# Designing a nanobody against an M48 metallopeptidase

Our target is an M48 family metallopeptidase from Bacteroidota: MSREVNNQCHGKKDGERVIRKWFREKAKHHFENILETTFPKFKKYSVPFPELSIRQMPTRWGSCTPKGKVILNLELVKAPKGCIEYVIIHELCHLIEHNHTKAFYDLQETIFPEWKKWKERLEYQLV

Our starting nanobody, numbered sequentially like the target, is: EVQLQASGGGLVQAGGSLRLSCAASGSDSDISVMAWYRQSPGKERELVAKSIFRSTSYADSVKGRFTISNDAAKNTVDLQMNSLKPEDTAVYYCNAEDLGPKIRPSDPYSVWGQGTQVTVSS

Predicted structure:
Amino acid sequence: MSREVNNQCHGKKDGERVIRKWFREKAKHHFENILETTFPKFKKYSVPFPELSIRQMPTRWGSCTPKGKVILNLELVKAPKGCIEYVIIHELCHLIEHNHTKAFYDLQETIFPEWKKWKERLEYQLV
Amino acid sequence: EVQLQASGGGLVQAGGSLRLSCAASGSDSDISVMAWYRQSPGKERELVAKSIFRSTSYADSVKGRFTISNDAAKNTVDLQMNSLKPEDTAVYYCNAEDLGPKIRPSDPYSVWGQGTQVTVSS
Repeated sequence: MSREVNNQCHGKKDGERVIRKWFREKAKHHFENILETTFPKFKKYSVPFPELSIRQMPTRWGSCTPKGKVILNLELVKAPKGCIEYVIIHELCHLIEHNHTKAFYDLQETIFPEWKKWKERLEYQLV
Repeated sequence: EVQLQASGGGLVQAGGSLRLSCAASGSDSDISVMAWYRQSPGKERELVAKSIFRSTSYADSVKGRFTISNDAAKNTVDLQMNSLKPEDTAVYYCNAEDLGPKIRPSDPYSVWGQGTQVTVSS
């Protein structure tokens, strides 16, 4: 925990709120770094760089909104980098191939050949 | 889980208009794909309009007459149907998809609303 967390707290509830905010900011930074290193793989498809946000979602590791924002589950930050890359790549593929067709999976496999390994690892890690 | 409720169907004369609404509710209301389908008796369910990311698409038979839109005030995805024709008579279904990677394999990709009948008289 950083010193800043403790310096901003005067009680247990305030400390917990500051720690959760700090954790979400660290997670967002981590996800943004991975998105920035991943997005160049999509350069030839002329898709816009997505806005990124973080939520706790009950059924999904990631999602895209109708407006093209990529949402990552806060709990995903606990997963290995390969799992995070898989989720980001999966959502970015939806900017090109909107549904789970053969073309979608061909695209995903072209960009990330090991995608099945990481998808399976996500399915076993939390549940 | 997401639940969908479609409304706005009814009887209308040819050339008239109707507005269908699909309300999404549940623990996660940020649904990435919303669509309207329709099904006439004896035919397969067909896509009418789809809102995905920042784009919309329409079946050729409704292009220029139907508009899918998001109503943030009501938290609905609406289908405005103008210049209705008897061939538009069908049961209309809304569909929501979240195609992101599932936490549990048993979670569904999509949810269907109950159908709403649209009848266009000549």

Every structure and every shift in binding here comes from computation, and none has been checked by experiment.

## Trial 1

Should the binder carry Ile103 to Asn and Pro108 to Ile, its predicted affinity falls. Both sit in CDR3. Ile103 normally rests against the target's Thr59, Arg60 and Trp61, while Pro108 makes a backbone hydrogen bond to Arg60. The variant cannot be placed reliably, so we can only infer that losing a hydrophobic side chain or a rigid proline unsettles the loop.

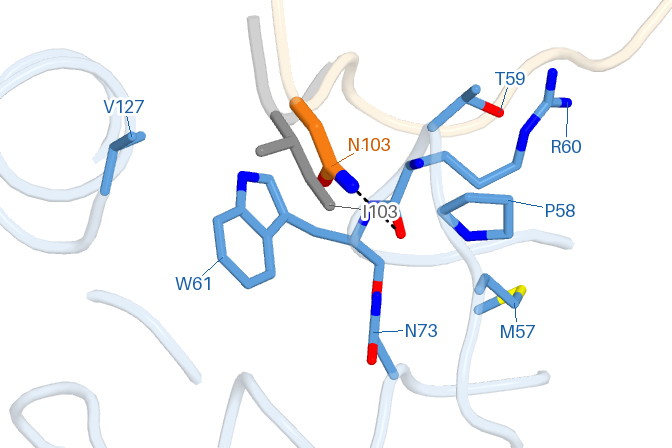
Ile103 to Asn near the target's Thr59, Arg60 and Trp61, with the old side chain gray, the new one orange and target residues blue. In every panel, a dashed line is a polar contact in that particular model; the description keeps to bonds found in a majority of the models.

## Trial 2

The variant with Ser32 to Leu, Leu99 to Gly and Ile103 to Arg is predicted to perform worse than the current lead. Its pose is uncertain. Glycine removes the side chain that lay against the target's His94 and His100, and arginine brings positive charge toward the target's Arg60. Either could hurt, whereas Ser32 in CDR1 had little contact to lose.

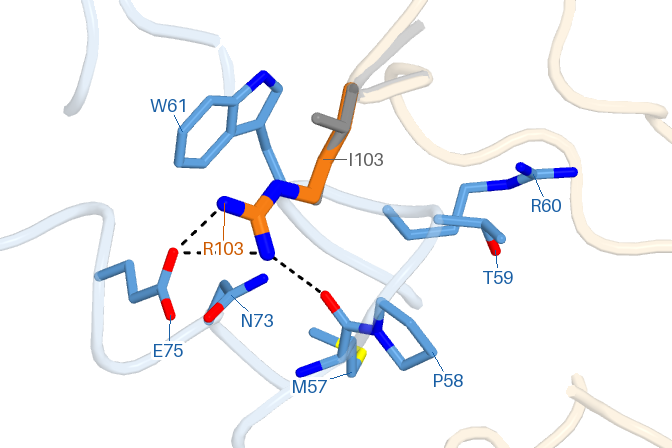
Ile103 to Arg beside the target's Thr59, Arg60 and Trp61.

## Trial 3

With Ser32 to Leu and Pro101 to Gly, the computed strength of binding shrinks sharply. Pro101 nestles among the target's Trp61, Tyr86, Val87 and His90. We get no trustworthy pose, but glycine has nothing to fill that largely hydrophobic pocket, making it the likelier cause.

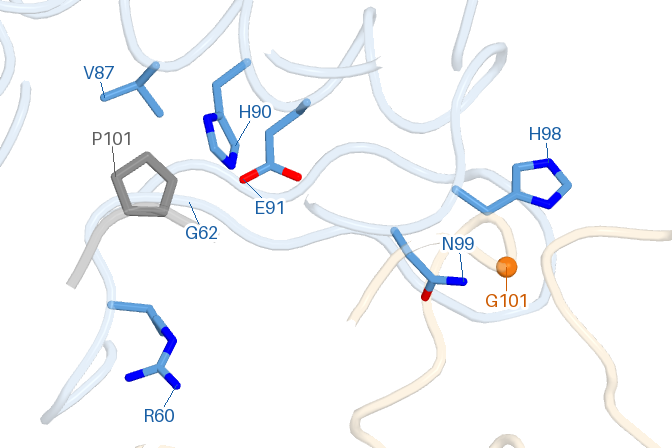
Pro101 to Gly, laid onto the earlier pose, near the target's Val87, His90 and Glu91.

## Trial 4

Carrying Gly100 to Leu and Arg104 to Tyr, the binder forms a modelled interaction far weaker than the current lead's. Arg104 only grazes the target, but Gly100 comes close enough for a backbone hydrogen bond to the target's Arg60. There may be no room for a side chain here, though the pose is too uncertain to tell.

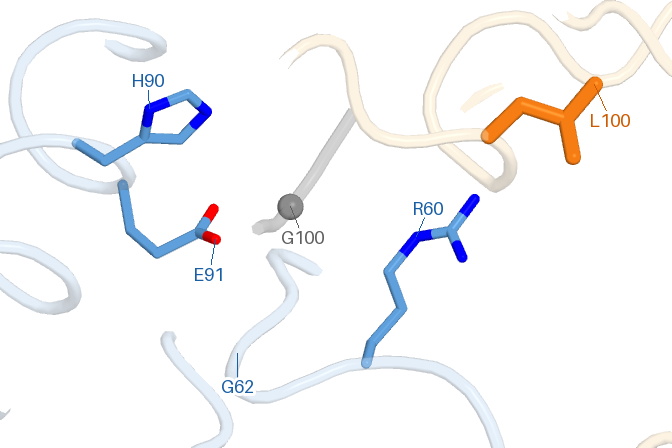
Gly100 to Leu, laid onto the earlier pose, among the target's Arg60, Gly62, His90 and Glu91.

## Trial 5

We try Leu99 to Gly, Lys102 to Arg and Ile103 to Leu, and predicted binding drops. No dependable pose emerges. The last two mutations preserve charge and hydrophobicity beside the target's Arg60, so suspicion falls again on stripping Leu99 from the target's histidines. The altered branching at 103 could matter too.

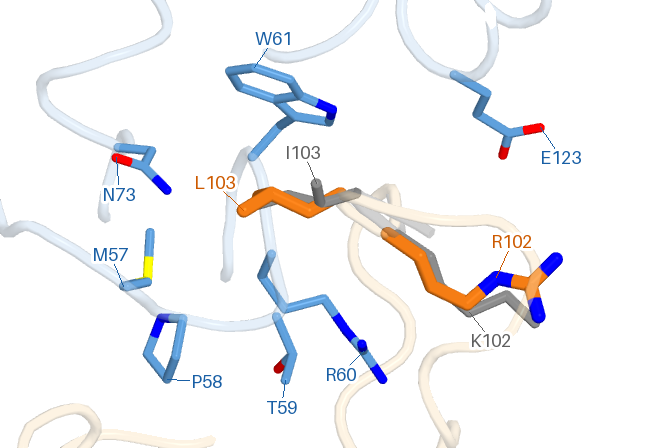
Ile103 to Leu and Lys102 to Arg beside the target's Thr59, Arg60 and Trp61.

## Trial 6

Predicted affinity for the Ser32 to Asp and Asp107 to Glu variant goes down. Ser32 skims the target's Cys64, Thr65 and Pro66, and Asp107 leans on its Thr59. The variant's position is unresolved, and these modest contacts do not explain the loss.

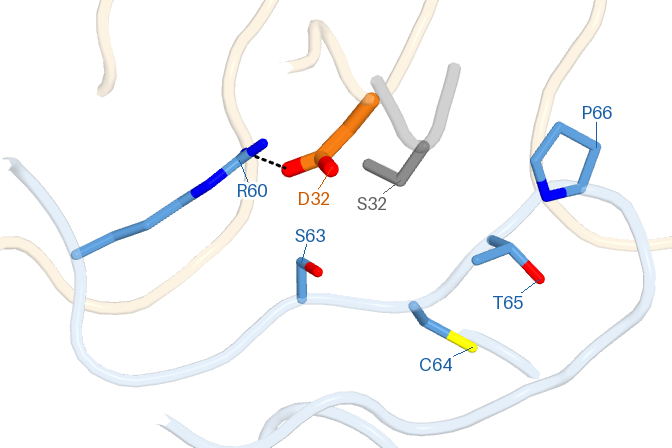
Ser32 to Asp near the target's Arg60, Cys64, Thr65 and Pro66.

## Trial 7

Give the binder Pro101 to Val, Lys102 to Arg and Pro105 to Val, and its expected affinity rises. Val101 keeps proline's pocket contacts and its backbone bond with the target's Trp61, then adds backbone hydrogen bonds to the target's Gly62 and Glu91. Unlike proline, valine has a backbone NH to donate, which may explain the gain, although the mutations are not separated.

Arg102 rests on the target's Arg60 as lysine did, Val105 just brushes its Glu123, and the binder's Gly100 loses its bond to Arg60. This becomes the current lead.

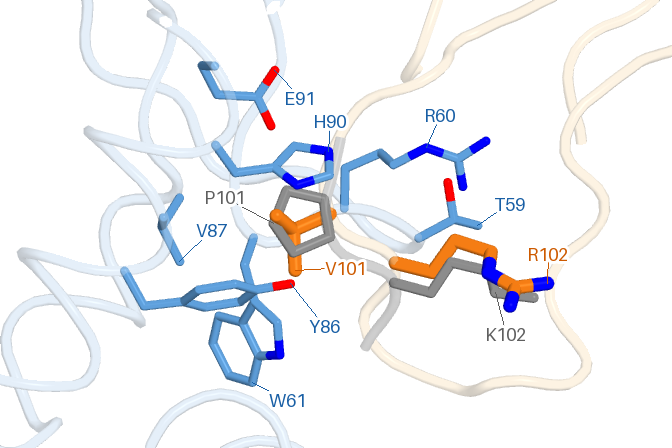
Pro101 to Val and Lys102 to Arg with the target's Arg60, Trp61, Tyr86, Val87, His90 and Glu91.

## Trial 8

The variant with Ile31 to Val, Arg102 to Lys and Ile103 to Val performs worse than the current lead in the prediction. Val103 keeps isoleucine's contacts, but Lys102 loosens against the target's Arg60, and Val31 gives up a faint touch on its Pro66. Despite some new packing elsewhere, the binder's Asp98 loses its backbone bond to Arg60, and Tyr109 leaves the target's His100. Smaller side chains may support CDR3 less well.

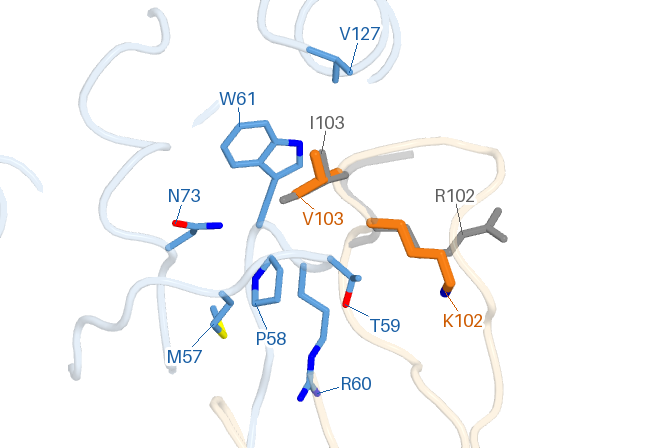
Ile103 to Val and Arg102 to Lys beside the target's Thr59, Arg60 and Trp61.

## Trial 9

With Ser32 to Arg and Val33 to Ile, predicted binding grows much stronger. Val33 had no lasting contact, while the larger isoleucine reaches the target's Pro66. The neighbors rearrange too: the binder's Ile31 settles on the target's Thr65, and Phe53 in CDR2 trades packing on Cys64 and Thr65 for Pro48 and a backbone bond with Pro66.

Arg32 lands near the target's Arg60, a normally unfavorable meeting of like charges. Better packing plausibly outweighs it, but we cannot credit either mutation alone. Both enter the current lead.

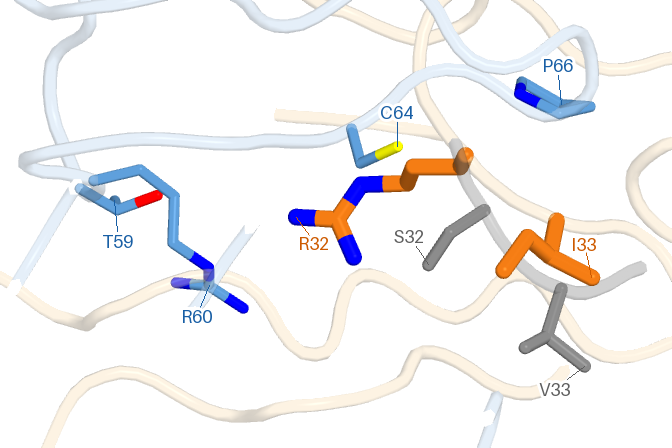
Ser32 to Arg and Val33 to Ile near the target's Arg60, Cys64 and Pro66.

## Trial 10

Carrying Ile33 to Leu, Phe53 to Trp and Arg104 to Ala, the binder has a far weaker computed interaction than the current lead. Leu33 loses the target's Pro66. Trp53 lies along the target's Cys64 to Pro66 and His98, giving up phenylalanine's packing site and backbone bond, while Ala104 loses only a glancing contact. This patch seems to care about shape as well as hydrophobicity.

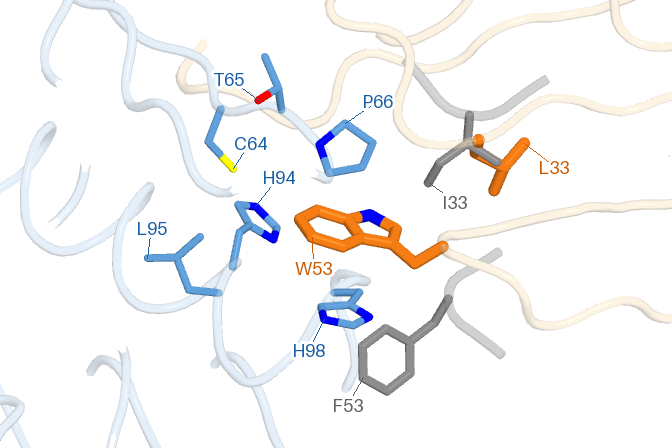
Phe53 to Trp and Ile33 to Leu, with the old binder laid onto the new pose, near the target's Cys64, Thr65, Pro66 and His98.

## Trial 11

We try Val105 to Pro and Ser110 to Asp, and modelled binding rises. The restored proline brushes the target's Glu123 just as valine did, and neither residue at 110 makes steady contact. Elsewhere, the binder's Arg54 gains packing on the target's Pro48, and Leu99 loses it on the target's Asn99. The contacts offer no clear explanation, though proline may stiffen CDR3. We carry both mutations into the current lead.

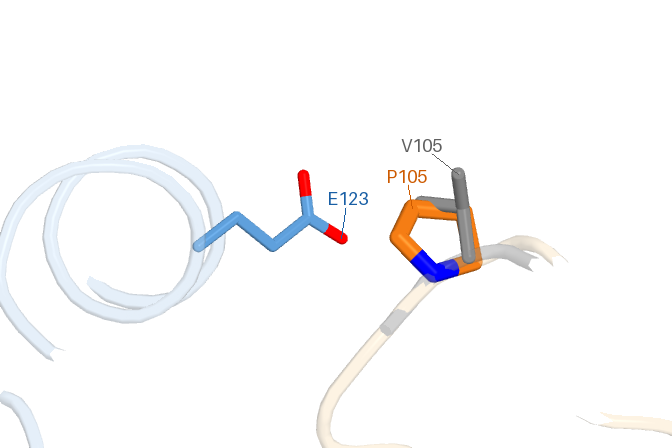
Val105 to Pro beside the target's Glu123.

## Trial 12

Predicted affinity for the Asp28 to Glu and Ile103 to Val variant goes down. In the current lead, Asp28 of CDR1 forms a salt bridge with the target's Arg55 and touches its Met57. Glutamate has the same charge yet makes neither contact properly, so length appears to matter. Val103 again retains its contacts, but the binder's Ile33 leaves the target's Pro66, and Phe53 and Arg54 leave its Pro48.

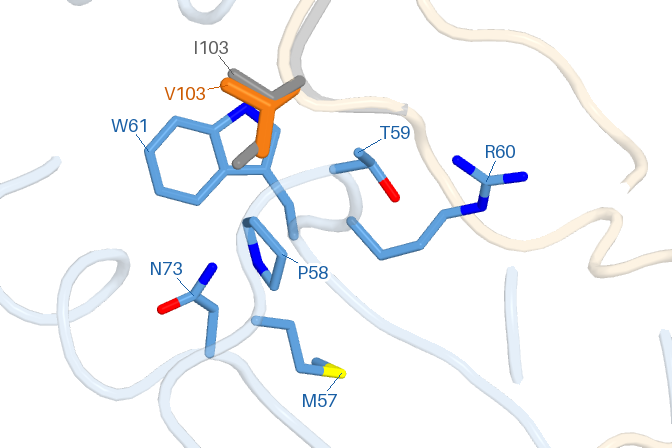
Ile103 to Val beside the target's Thr59, Arg60 and Trp61.

## Trial 13

Should the binder carry Phe53 to Trp and Leu99 to Glu, its expected affinity falls steeply. Tryptophan again shifts toward the target's Cys64 and Thr65 and loses the backbone bond with Pro66. Glu99 keeps the backbone bonds to the target's His90, His94 and His100, and adds a bond to the His100 backbone, but no longer packs against the target's His94 and His98. Those rings may prefer a nonpolar partner, though tryptophan could account for the loss.

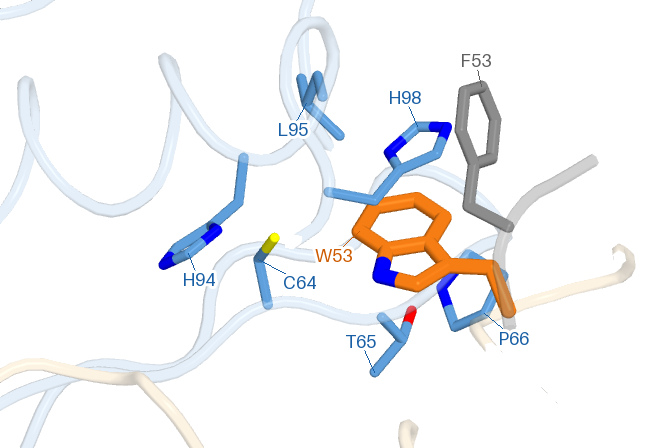
Phe53 to Trp, with the old binder laid onto the new pose, near the target's Cys64, Thr65, Pro66, His94, Leu95 and His98.

## Trial 14

The Asp30 to Ile and Gly100 to Glu variant is predicted to perform far worse than the current lead. Isoleucine cannot reproduce Asp30's salt bridge with the target's Arg55. Glutamate, meanwhile, would put bulk and negative charge near the target's Glu91. With no reliable pose, crowding remains an inference, but it fits the earlier leucine at 100 too.

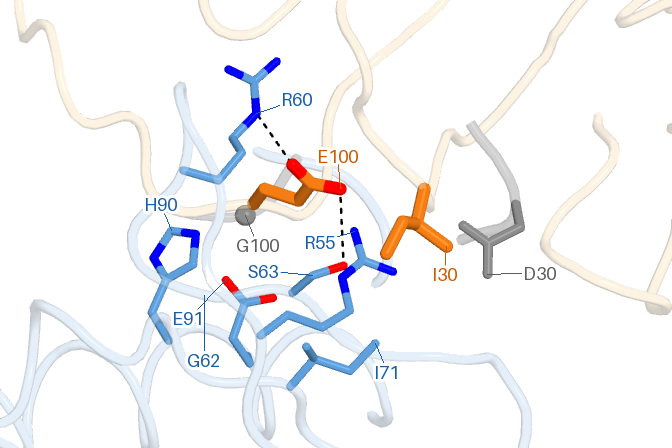
Gly100 to Glu and Asp30 to Ile with the target's Arg55, Arg60, Gly62, His90 and Glu91.

## Trial 15

With Ser27 to Gly and Ile31 to Leu, the computed strength of binding shrinks greatly. Gly27 loses a faint contact with the target's Pro58, and Leu31 only skims the Thr65 that isoleucine sat against. The binder's Ile33 and Phe53 also slip off the target's Pro66 and Pro48, respectively. Added flexibility or altered branching may be disturbing CDR1 and its neighbors.

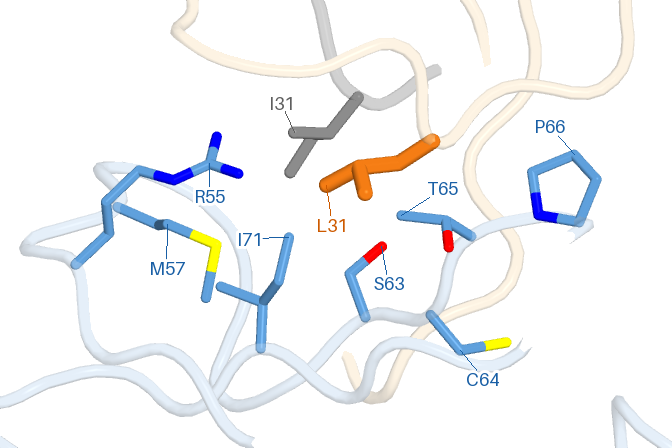
Ile31 to Leu near the target's Cys64, Thr65 and Pro66.

## Trial 16

Carrying Asp98 to Phe and Arg102 to Pro, the binder makes a predicted interaction far weaker than the current lead's. Asp98 holds the target's Arg60 through a salt bridge and a backbone hydrogen bond, and also bonds to its Ser63. Phenylalanine keeps only the packing on Arg60, which Pro102 scarcely reaches. The binder's Asp28 also loses its salt bridge. The missing polar network is a likely cause.

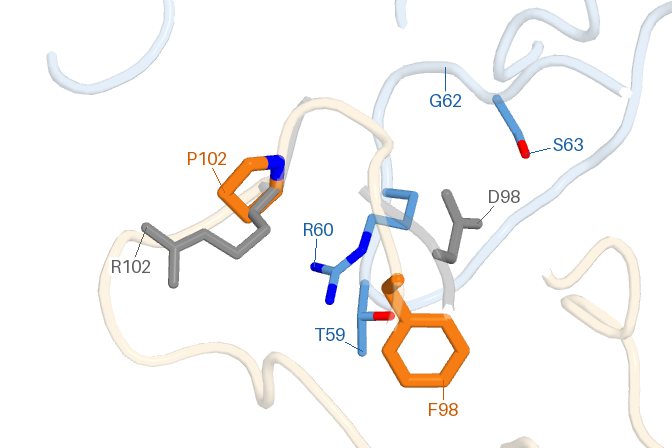
Asp98 to Phe and Arg102 to Pro with the target's Thr59, Arg60, Gly62 and Ser63.

## Trial 17

We try Asp98 to Glu and Arg104 to Asn, and modelled binding drops sharply. Asn104 loses only a light touch on the target's Val127. Glu98, despite its negative charge, behaves like phenylalanine: it lies against the target's Arg60, with the salt bridge and hydrogen bonds gone. The site appears to need aspartate's short reach as well as its charge.

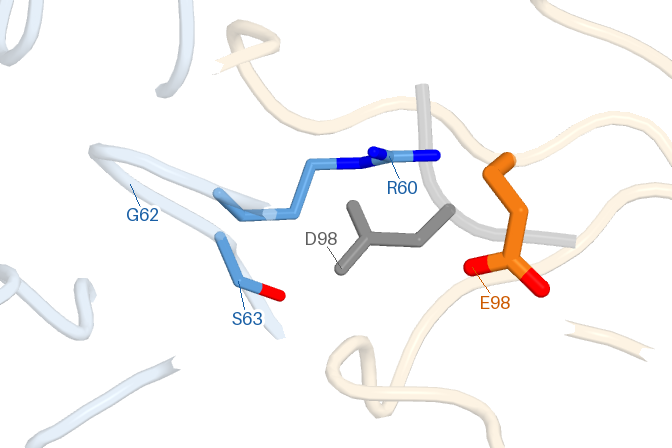
Asp98 to Glu near the target's Arg60, Gly62 and Ser63.

## What the target wants

Our best design comes from trial 11, with a confidently modelled interface and far stronger predicted binding than the start. It carries Ser32 to Arg, Val33 to Ile, Pro101 to Val, Lys102 to Arg and Ser110 to Asp.

Its sequence is: EVQLQASGGGLVQAGGSLRLSCAASGSDSDIRIMAWYRQSPGKERELVAKSIFRSTSYADSVKGRFTISNDAAKNTVDLQMNSLKPEDTAVYYCNAEDLGVRIRPSDPYDVWGQGTQVTVSS

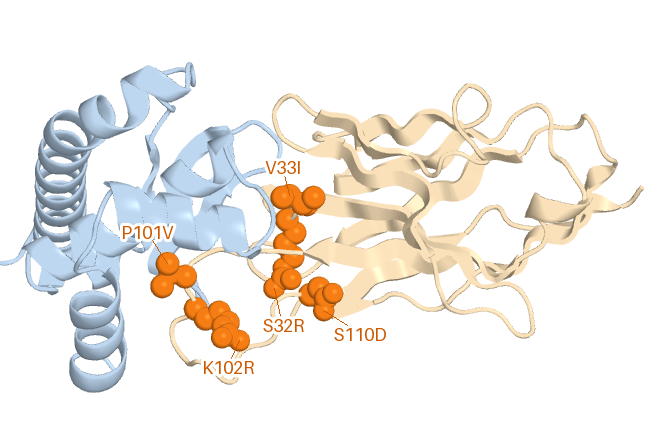
The final complex, with the target pale blue, the binder pale orange and side chains that differ from the start as orange spheres.

Because the mutations came in groups, the preferences at single positions are inferences. The predictions favor a CDR3 that runs along the target's Thr59 to Ser63. The binder's Asp98 supplies a short acid for Arg60 and Ser63, Leu99 covers the histidines, and Gly100 fits a tight space. Val101 fills the pocket by the target's Trp61 while offering a backbone NH, and Arg102 and Ile103 lie against the target's Arg60.

In CDR1 and CDR2, the predictions favor aspartates at 28 and 30 facing the target's Arg55, isoleucines at 31 and 33 against its Thr65 and Pro66, and phenylalanine at 53 by its Pro48 and Leu95.

They disfavor a side chain at binder position 100, glycine at 99 or 101, and tryptophan at 53. Even conservative swaps at the contacting aspartates and isoleucines deserve caution, because this target appears to select for length and branching as well as chemistry.